Fitting a helical minibinder to a basic site on a Saprospirales repressor

An arginine-rich surface poses a particular problem for a binder. Each arginine offers a charged, hydrogen-bonding tip on a long hydrocarbon stem, and a partner that covers it must make up for the water it displaces. The site studied here, on a transcriptional repressor from a Saprospirales bacterium, mixed such side chains with aspartates and a few hydrophobic residues.

Target sequence: MTKAEHKLKLLGIRKTPIRIEMLDIFIGSAGKALSNKDIELDLEDPDRITVYRTLKTFEQKGLIHQVMDGTGVTKFAICIDDCDDHSHHDEHAHFRCEKCGKTICLDGGITLPSDIPNGYRIKNAHLVLEGWCAECK

Starting binder sequence: PPPLEEMSKDELADYYMEEADKIFKKISKILRKKVKEYLKEHHHGHHHHHKEEEEKEYDQIMYKIMEKMSKILDKFEKYLEKMLNQ

Modelled complex:
């Protein structure tokens, strides 16, 4: 049983060829955030509806999370750990390299400001760092 | 493929979900062609000034279709889980 098949079974996601193929793509990306175009380029017979549904299923089951890196393009990254799927979804910081364009998830959490006005309710928090990765100058 | 009567409930669920994905893939291919044909017919009198707008309209229509088809498959998967675990 492949790593992708094992992970799908553990999370109770019904196995299909496209789900296996797409999860392999995320596993092979070593934590890089992928856009729909990035995923479609690696698929043998891409279909936008099938890709869209698979991403939604993976997100709902906590296998991947959305990454907002300031480019205006929605990206997705796999959760590296085999931890539960509902912890720390939107609390990760992300780093975007301005030279190569790659975006990764950082392990640290987001610290919220202590001076949030009374009566405001926070729904989501996002932190994106921009700079140059170790491989870029 | 293995005989259906020899499958466990989990194997049957996997089988039906795979078949549903195959059907929806075929449907999406047909819908892409039909939407492209529809847009060409509705923009026939405007001759090429609208090619980029046609591509944007195609993407908008296909996104709505993707959203609806995803909801149908989600409901089918949930129903299948409920029926097989009954």
């Amino acid at each position: 049983m492949t790593k992708a098949e094992h992970k799908l079974k553990l999370l109770g996601i019904r196995k299909t060829p496209i789900r296996i193929e797409m999860l392999d793509i995320f596993i092979g990306s070593a934590g890089k955030a992928l856009s729909n175009k990035d995923i479609e380029l690696d698929l043998e017979d891409p279909d936008r509806i099938t890709v869209y549904r698979t991403l939604k299923t993976f997100e709902q089951k906590g296998l991947i999370h959305q990454v907002m890196d300031g480019t205006g393009v929605t990206k997705f990254a796999i959760c590296i750990d085999d931890c539960d799927d509902h912890s720390h979804h939107d609390e990760h910081a992300h780093f975007r390299c301005e030279k190569c364009g790659k975006t990764i998830c950082l392990d640290g959490g987001i610290t919220l400001p202590s001076d949030i006005p009374n009566g405001y309710r926070i729904k989501n928090a996002h932190l994106v760092l921009e700079g140059w990765c170790a491989e870029c100058k | 493929p293995p005989p259906l009567e020899e499958m466990s409930k989990d194997e049957l669920a996997d089988y039906y979900m795979e078949e549903a994905d195959k059907i929806f893939k075929k449907i999406s291919k047909i819908l892409r062609k039909k939407v492209k044909e529809y847009l060409k017919e509705h923009h026939h009198g405007h001759h090429h000034h609208h090619k980029e707008e046609e591509e944007k309209e195609y993407d908008q229509i296909m996104y709505k279709i993707m959203e609806k088809m995803s909801k149908i498959l989600d409901k089918f998967e949930k129903y299948l889980e409920k029926m097989l675990n009954q």

The 86-residue binder laid two helices across this site. All structures and outcomes described here were computed, not measured. Each step made substitutions in the best binder so far, called the template, and was compared with it.

The first step changed Glu77 to Ile and Glu81 to Phe, a pairing predicted to be highly unfavorable. On the second helix, Glu77 had formed salt bridges with the target's Arg19 and Arg53, and Glu81 with its Arg14. Hydrocarbon side chains cannot balance those charges, which may explain why the variant had no reliable placement.

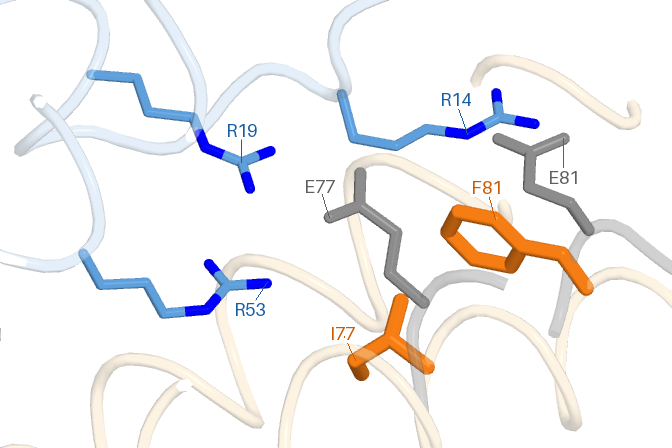
Glu77 to Ile and Glu81 to Phe on the earlier pose, with old side chains gray, new ones orange and target Arg14, Arg19 and Arg53 blue. Here and below, any dashes link polar atoms that lie close in one sampled model; the text counts only contacts that most of the models share.

Versus the template, Met66 to Gln with Leu73 to Met was predicted to bind far better. On the second helix, Gln66 still lay against the target's Ile49 and Tyr52, though no longer Arg48, and Met73 kept the leucine's contacts with target Arg53. A polar amide may suit the edge of this basic patch, but the contacts did not explain so large a gain. This variant became the template.

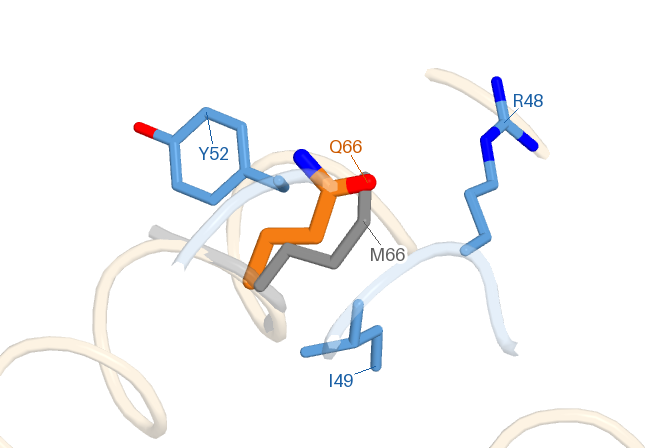
Met66 to Gln beside target Arg48, Ile49 and Tyr52.

Asp14 to Asn and Arg32 to Gln, both on the first helix, gave a modelled interface likely better than the template's. Asn14 traded a salt bridge with the target's Arg14 for a hydrogen bond. Arg32 had by then no stable partner, whereas Gln32 hydrogen-bonded to target Asp47. Both substitutions were carried forward, and in the new template the binder's Gln66 also hydrogen-bonded to target Arg48.

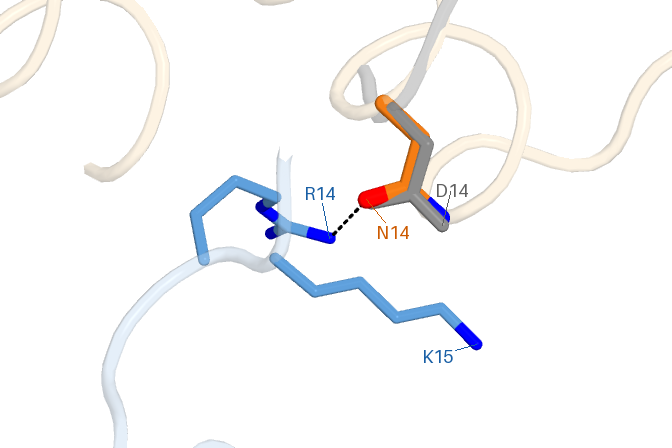
Asp14 to Asn beside target Arg14 and Lys15.

Changing Met62 to Val, Ile65 to Met and Gln66 to Val seemed, in the prediction, to hurt. Both valines still touched the target's Ile49, but neither reached its Arg48, and Met65 lost the isoleucine's faint contact with Ile49. Short, branched side chains probably left this part of the second helix less well fitted.

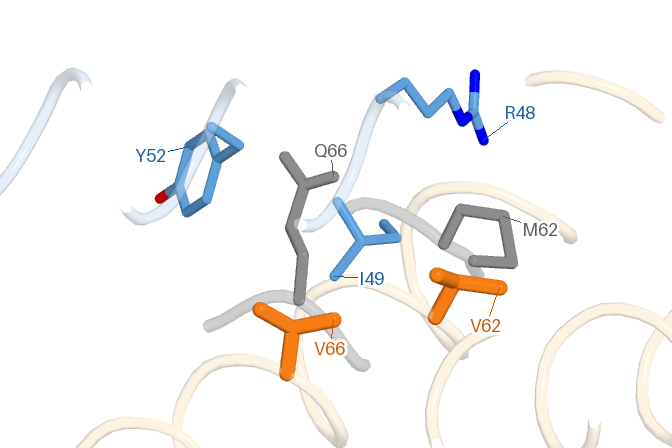
Gln66 to Val and Met62 to Val beside target Arg48, Ile49 and Tyr52.

What Ala13 to Lys and Lys25 to His did to predicted binding was to weaken it greatly. No dependable pose emerged. Lys25 had bound both the side chain and backbone of the target's Asp45, a task ill suited to a shorter, mostly neutral histidine. Lys13 also put a positive charge where alanine had grazed target Arg14.

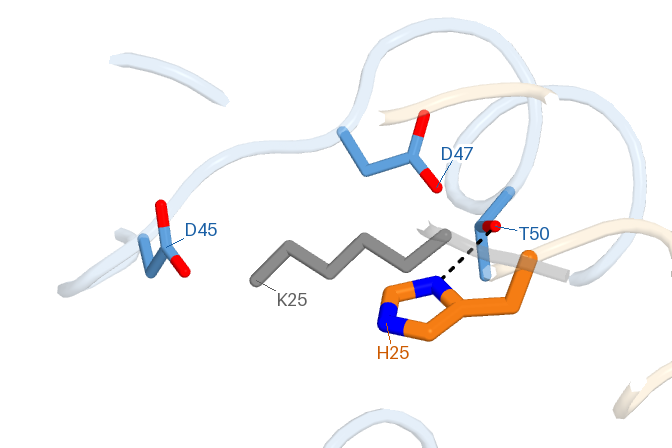
Lys25 to His beside target Asp45, Asp47 and Thr50.

Asp21 to Asn with Gln66 to Phe was computed to be strongly unfavorable. Asn21 lost the aspartate's hydrogen bond to target Thr16. Phe66 rested on the target's Arg48, Ile49 and Tyr52 but could not hydrogen-bond to the arginine. The binder shifted, and its first helix gave up contacts with target Arg14 and Pro17.

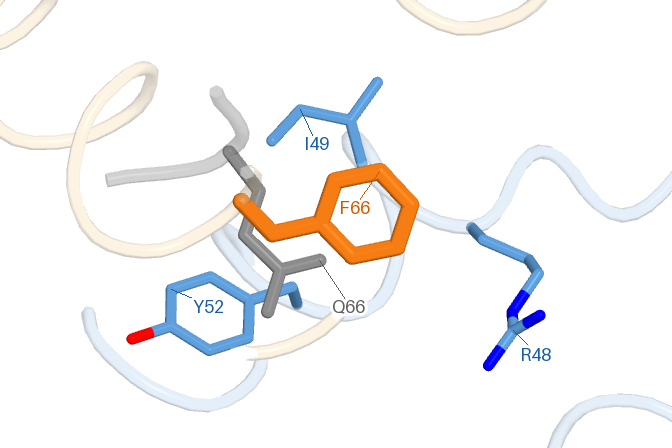
Gln66 to Phe beside target Arg48, Ile49 and Tyr52.

Against the template, Phe24 to Ile with Gln66 to Val was expected to bind worse. Phe24, on the first helix, had spanned the target's Ile49, Thr50 and Arg53, while isoleucine reached only Ile49. Val66 made nonpolar contacts but no hydrogen bond to target Arg48, and the bonds from binder Asp21 and Gln32 lapsed too.

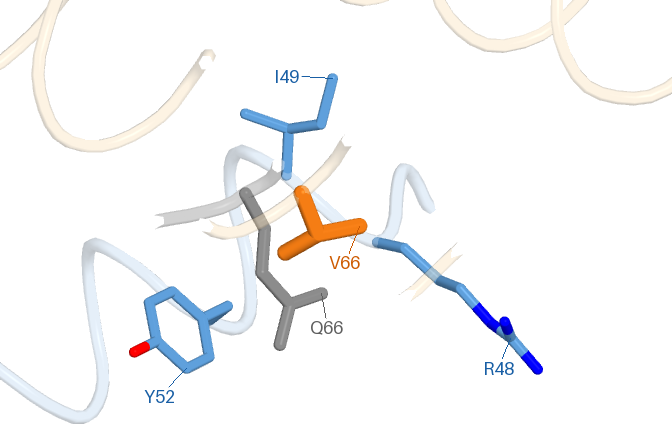
Gln66 to Val beside target Arg48, Ile49 and Tyr52.

With Asp10 to Arg and Asn14 to Gln, the predicted interface was much poorer. Asp10 had held the target's Arg14 through a salt bridge and a backbone hydrogen bond. Arg10, probably repelled by the like charge, made no lasting contact. Gln14 turned from that target arginine to the backbone of neighboring Lys15.

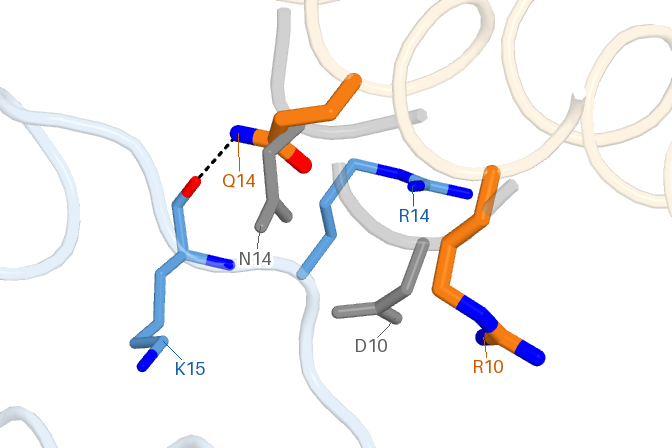
Asn14 to Gln and Asp10 to Arg beside target Arg14 and Lys15.

The combination of Asn14 to Trp, Met62 to Tyr and Glu77 to Ala appeared to hurt badly in the model. The binder could not be placed with confidence. Alanine removed the salt bridges to target Arg19 and Arg53, while the two rings may have crowded the target near Arg14 and Arg48.

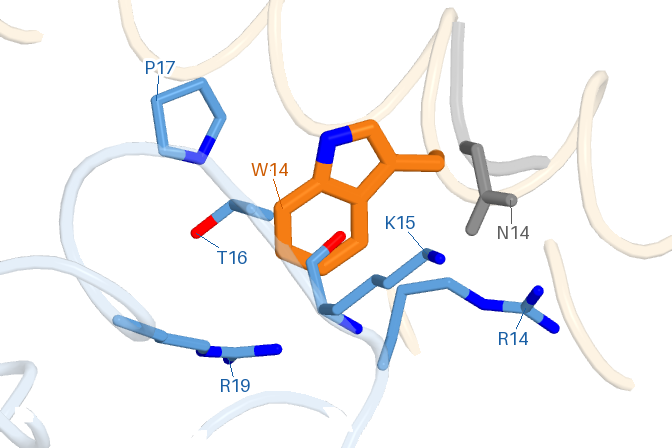
Asn14 to Trp on the earlier pose, beside target Arg14, Lys15, Thr16, Pro17 and Arg19.

The predicted effect of Asp21 to Tyr and Lys29 to Glu was a severe weakening. The pose was again uncertain. A large ring replaced the small partner of target Thr16, and the lysine that had paired with target Asp45 became an acid likely to repel it.

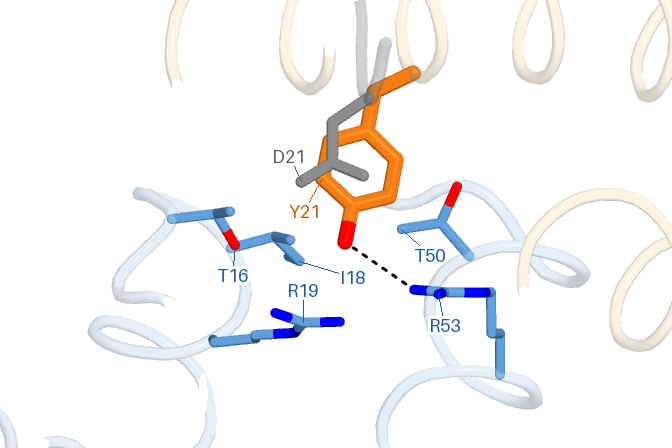
Asp21 to Tyr beside target Thr16, Ile18, Arg19, Thr50 and Arg53.

Phe24 to Trp, Ser28 to Asn and Ile65 to Phe were together predicted to be very unfavorable. All three enlarged side chains near the target's Ile49, and Ser28 had also hydrogen-bonded to its Asp47. Crowding was a plausible cause, though no trustworthy pose was available to show it.

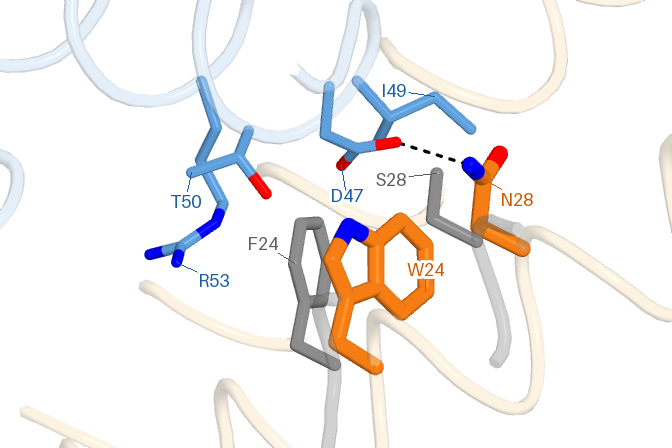
Phe24 to Trp and Ser28 to Asn beside target Asp47, Ile49, Thr50 and Arg53.

Relative to the template, Asp10 to Glu with Asp21 to Val was modelled to bind much worse. Glu10 kept the charge but not the salt bridge, lying against target Arg14 and bonding to the backbone of Lys15. Val21 could not bond to target Thr16 and only brushed Asp47 and Thr50. The binder moved, suggesting that length and hydrogen bonding mattered along with charge.

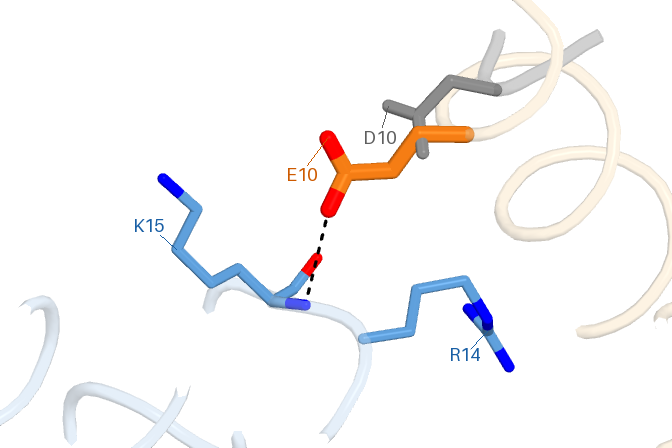
Asp10 to Glu beside target Arg14 and Lys15, with the old binder laid onto the new pose.

For Gln32 to Tyr and Glu81 to Trp, the computed interface fell far below the template's. No convincing arrangement was found. Bulky rings had replaced the partners of target Asp47 and Arg14, plausibly loosening both ends of the interface.

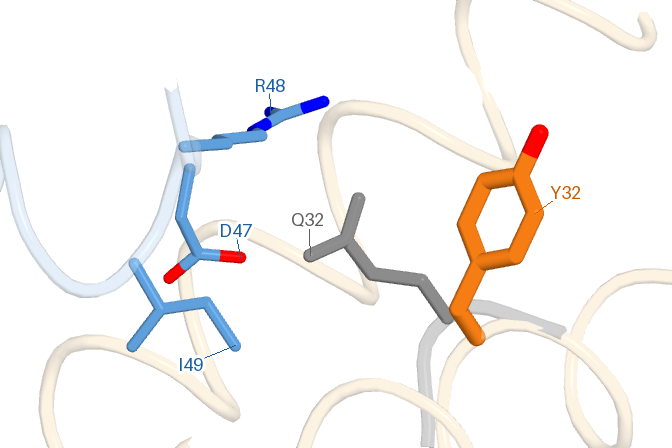
Gln32 to Tyr on the earlier pose, beside target Asp47, Arg48 and Ile49.

Asp74 to Leu with Glu81 to Lys seemed to do great harm to predicted binding. Leucine removed a salt bridge to target Arg53, and lysine reversed the charge facing target Arg14. The binder found no settled position, consistent with the second helix needing its acids.

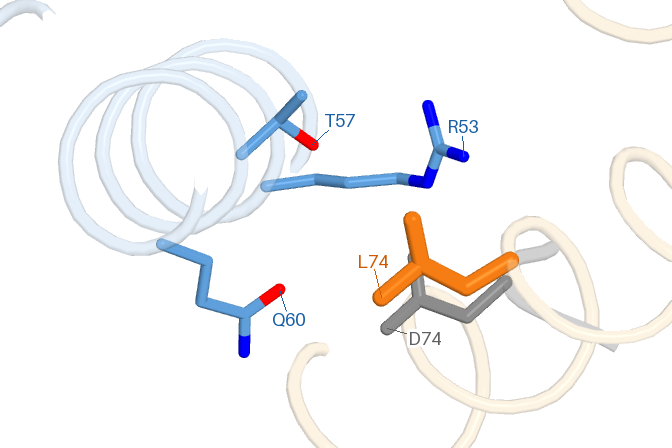
Asp74 to Leu on the earlier pose, beside target Arg53, Thr57 and Gln60.

What Asp74 to Glu, Glu77 to Leu and Glu81 to Gln did in the model was to weaken binding sharply. Of three acids facing the target's Arg14, Arg19 and Arg53, one was lengthened and two were neutralized. The remaining charge apparently could not secure a pose.

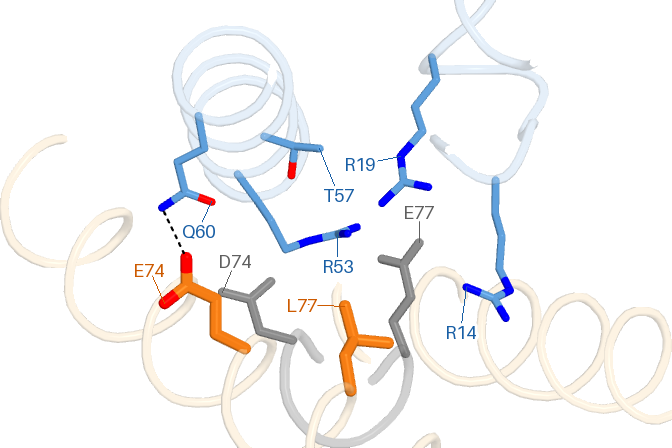
Glu77 to Leu and Asp74 to Glu beside target Arg14, Arg19, Arg53, Thr57 and Gln60.

Phe24 to Trp with Asp59 to Ser was predicted to be unfavorable. Although larger, Trp24 kept none of the phenylalanine's steady contacts, suggesting a poor fit beside target Ile49. Ser59, on the second helix, only skimmed the target's Arg48, with which the aspartate had formed a salt bridge.

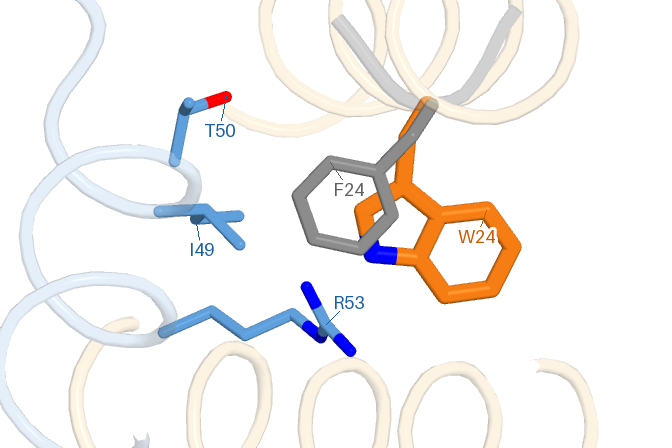
Phe24 to Trp beside target Ile49, Thr50 and Arg53.

Compared with the template, Met62 to Gln with Glu77 to Asp was expected to bind far worse. Its placement was unreliable. The shorter acid may have failed to span target Arg19 and Arg53, or the amide may have been a poor substitute for methionine against target Arg48 and Ile49.

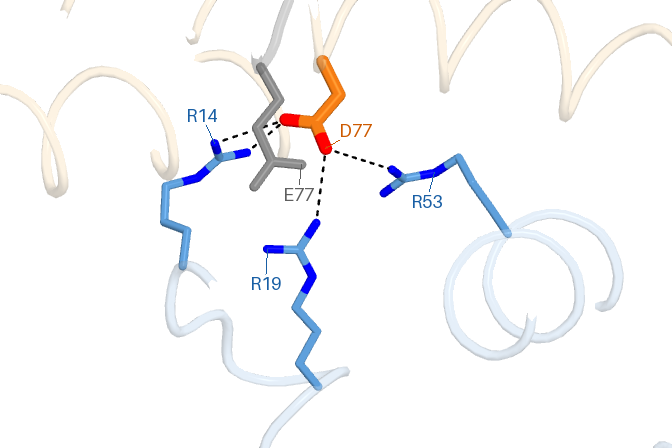
Glu77 to Asp beside target Arg14, Arg19 and Arg53.

The modelled interface for Lys25 to Tyr and Gln66 to Ser was likely worse than the template's. Tyr25 hydrogen-bonded to target Asp45 but offered no salt bridge. Ser66 still touched the target's Ile49 and Tyr52 but was apparently too short to bond to Arg48. The binder's Asp21 gained a salt bridge to target Arg53 while its Asp74 lost one.

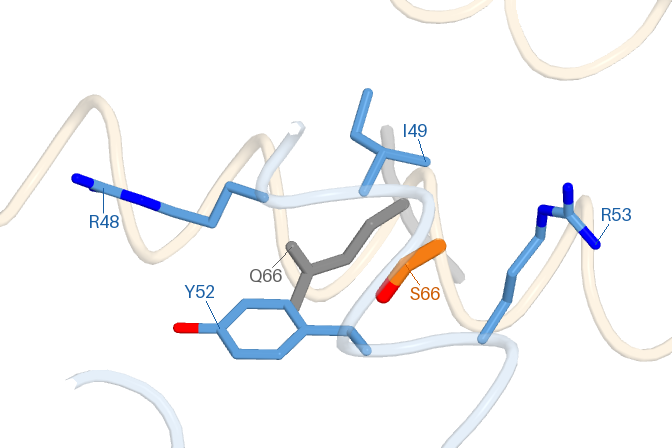
Gln66 to Ser beside target Arg48, Ile49, Tyr52 and Arg53.

Ala13 to Gly, Phe24 to Leu and Ser70 to His seemed, by prediction, to help. On the second helix, His70 kept the serine's contacts with target Tyr52 and Arg53, reached Lys56, and added hydrogen bonds to Arg53 and Gln60. Leu24 held target Ile49 and Arg53 but not Thr50, and Gly13, like alanine, hardly touched target Arg14. Elsewhere, binder Asn14 turned to target Lys15, and binder Lys29 lost its salt bridge. The histidine's polar ring offered the likeliest explanation, though it was never tested alone. All three substitutions were kept.

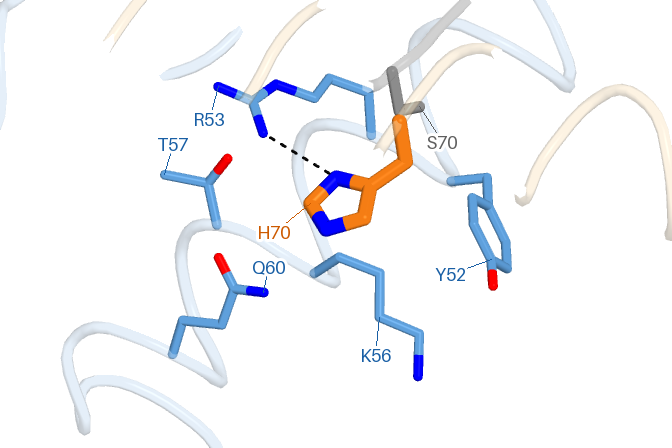
Ser70 to His beside target Tyr52, Arg53, Lys56, Thr57 and Gln60.

That variant was the best overall, with a confidently modelled interface and predicted binding far better than the starting binder's. It carried Gly13, Asn14, Leu24, Gln32, Gln66, His70 and Met73.

Final binder sequence: PPPLEEMSKDELGNYYMEEADKILKKISKILQKKVKEYLKEHHHGHHHHHKEEEEKEYDQIMYKIQEKMHKIMDKFEKYLEKMLNQ

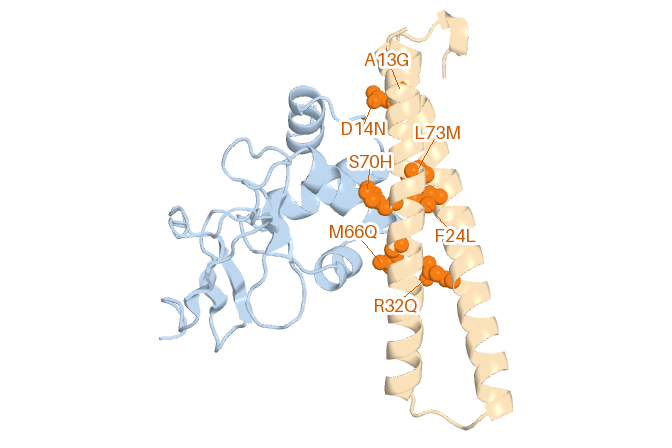
The final complex, with the target pale blue, the binder pale orange and side chains that differ from the start as orange spheres.

Because substitutions always came in groups, the lessons for single positions remained inferences. The predictions favored binder acids opposite the target's arginines: Asp10 and Glu81 for Arg14, Glu77 for Arg19 and Arg53, Asp74 for Arg53, and Asp59 for Arg48. Around target Ile49 they favored moderately sized hydrophobic side chains, namely Leu24, Met62 and Met69, with Met73 against target Arg53.

They also favored well-placed polar partners: Asn14 for target Lys15, Asp21 for Thr16, Lys25 for Asp45, Ser28 and Gln32 for Asp47, Gln66 for Arg48, and His70 for Arg53 and Gln60. They disfavored variants that neutralized, reversed or resized the acids at binder positions 10, 74, 77 and 81, replaced Asp21, Lys25 or Gln66, or put tryptophan into the interface.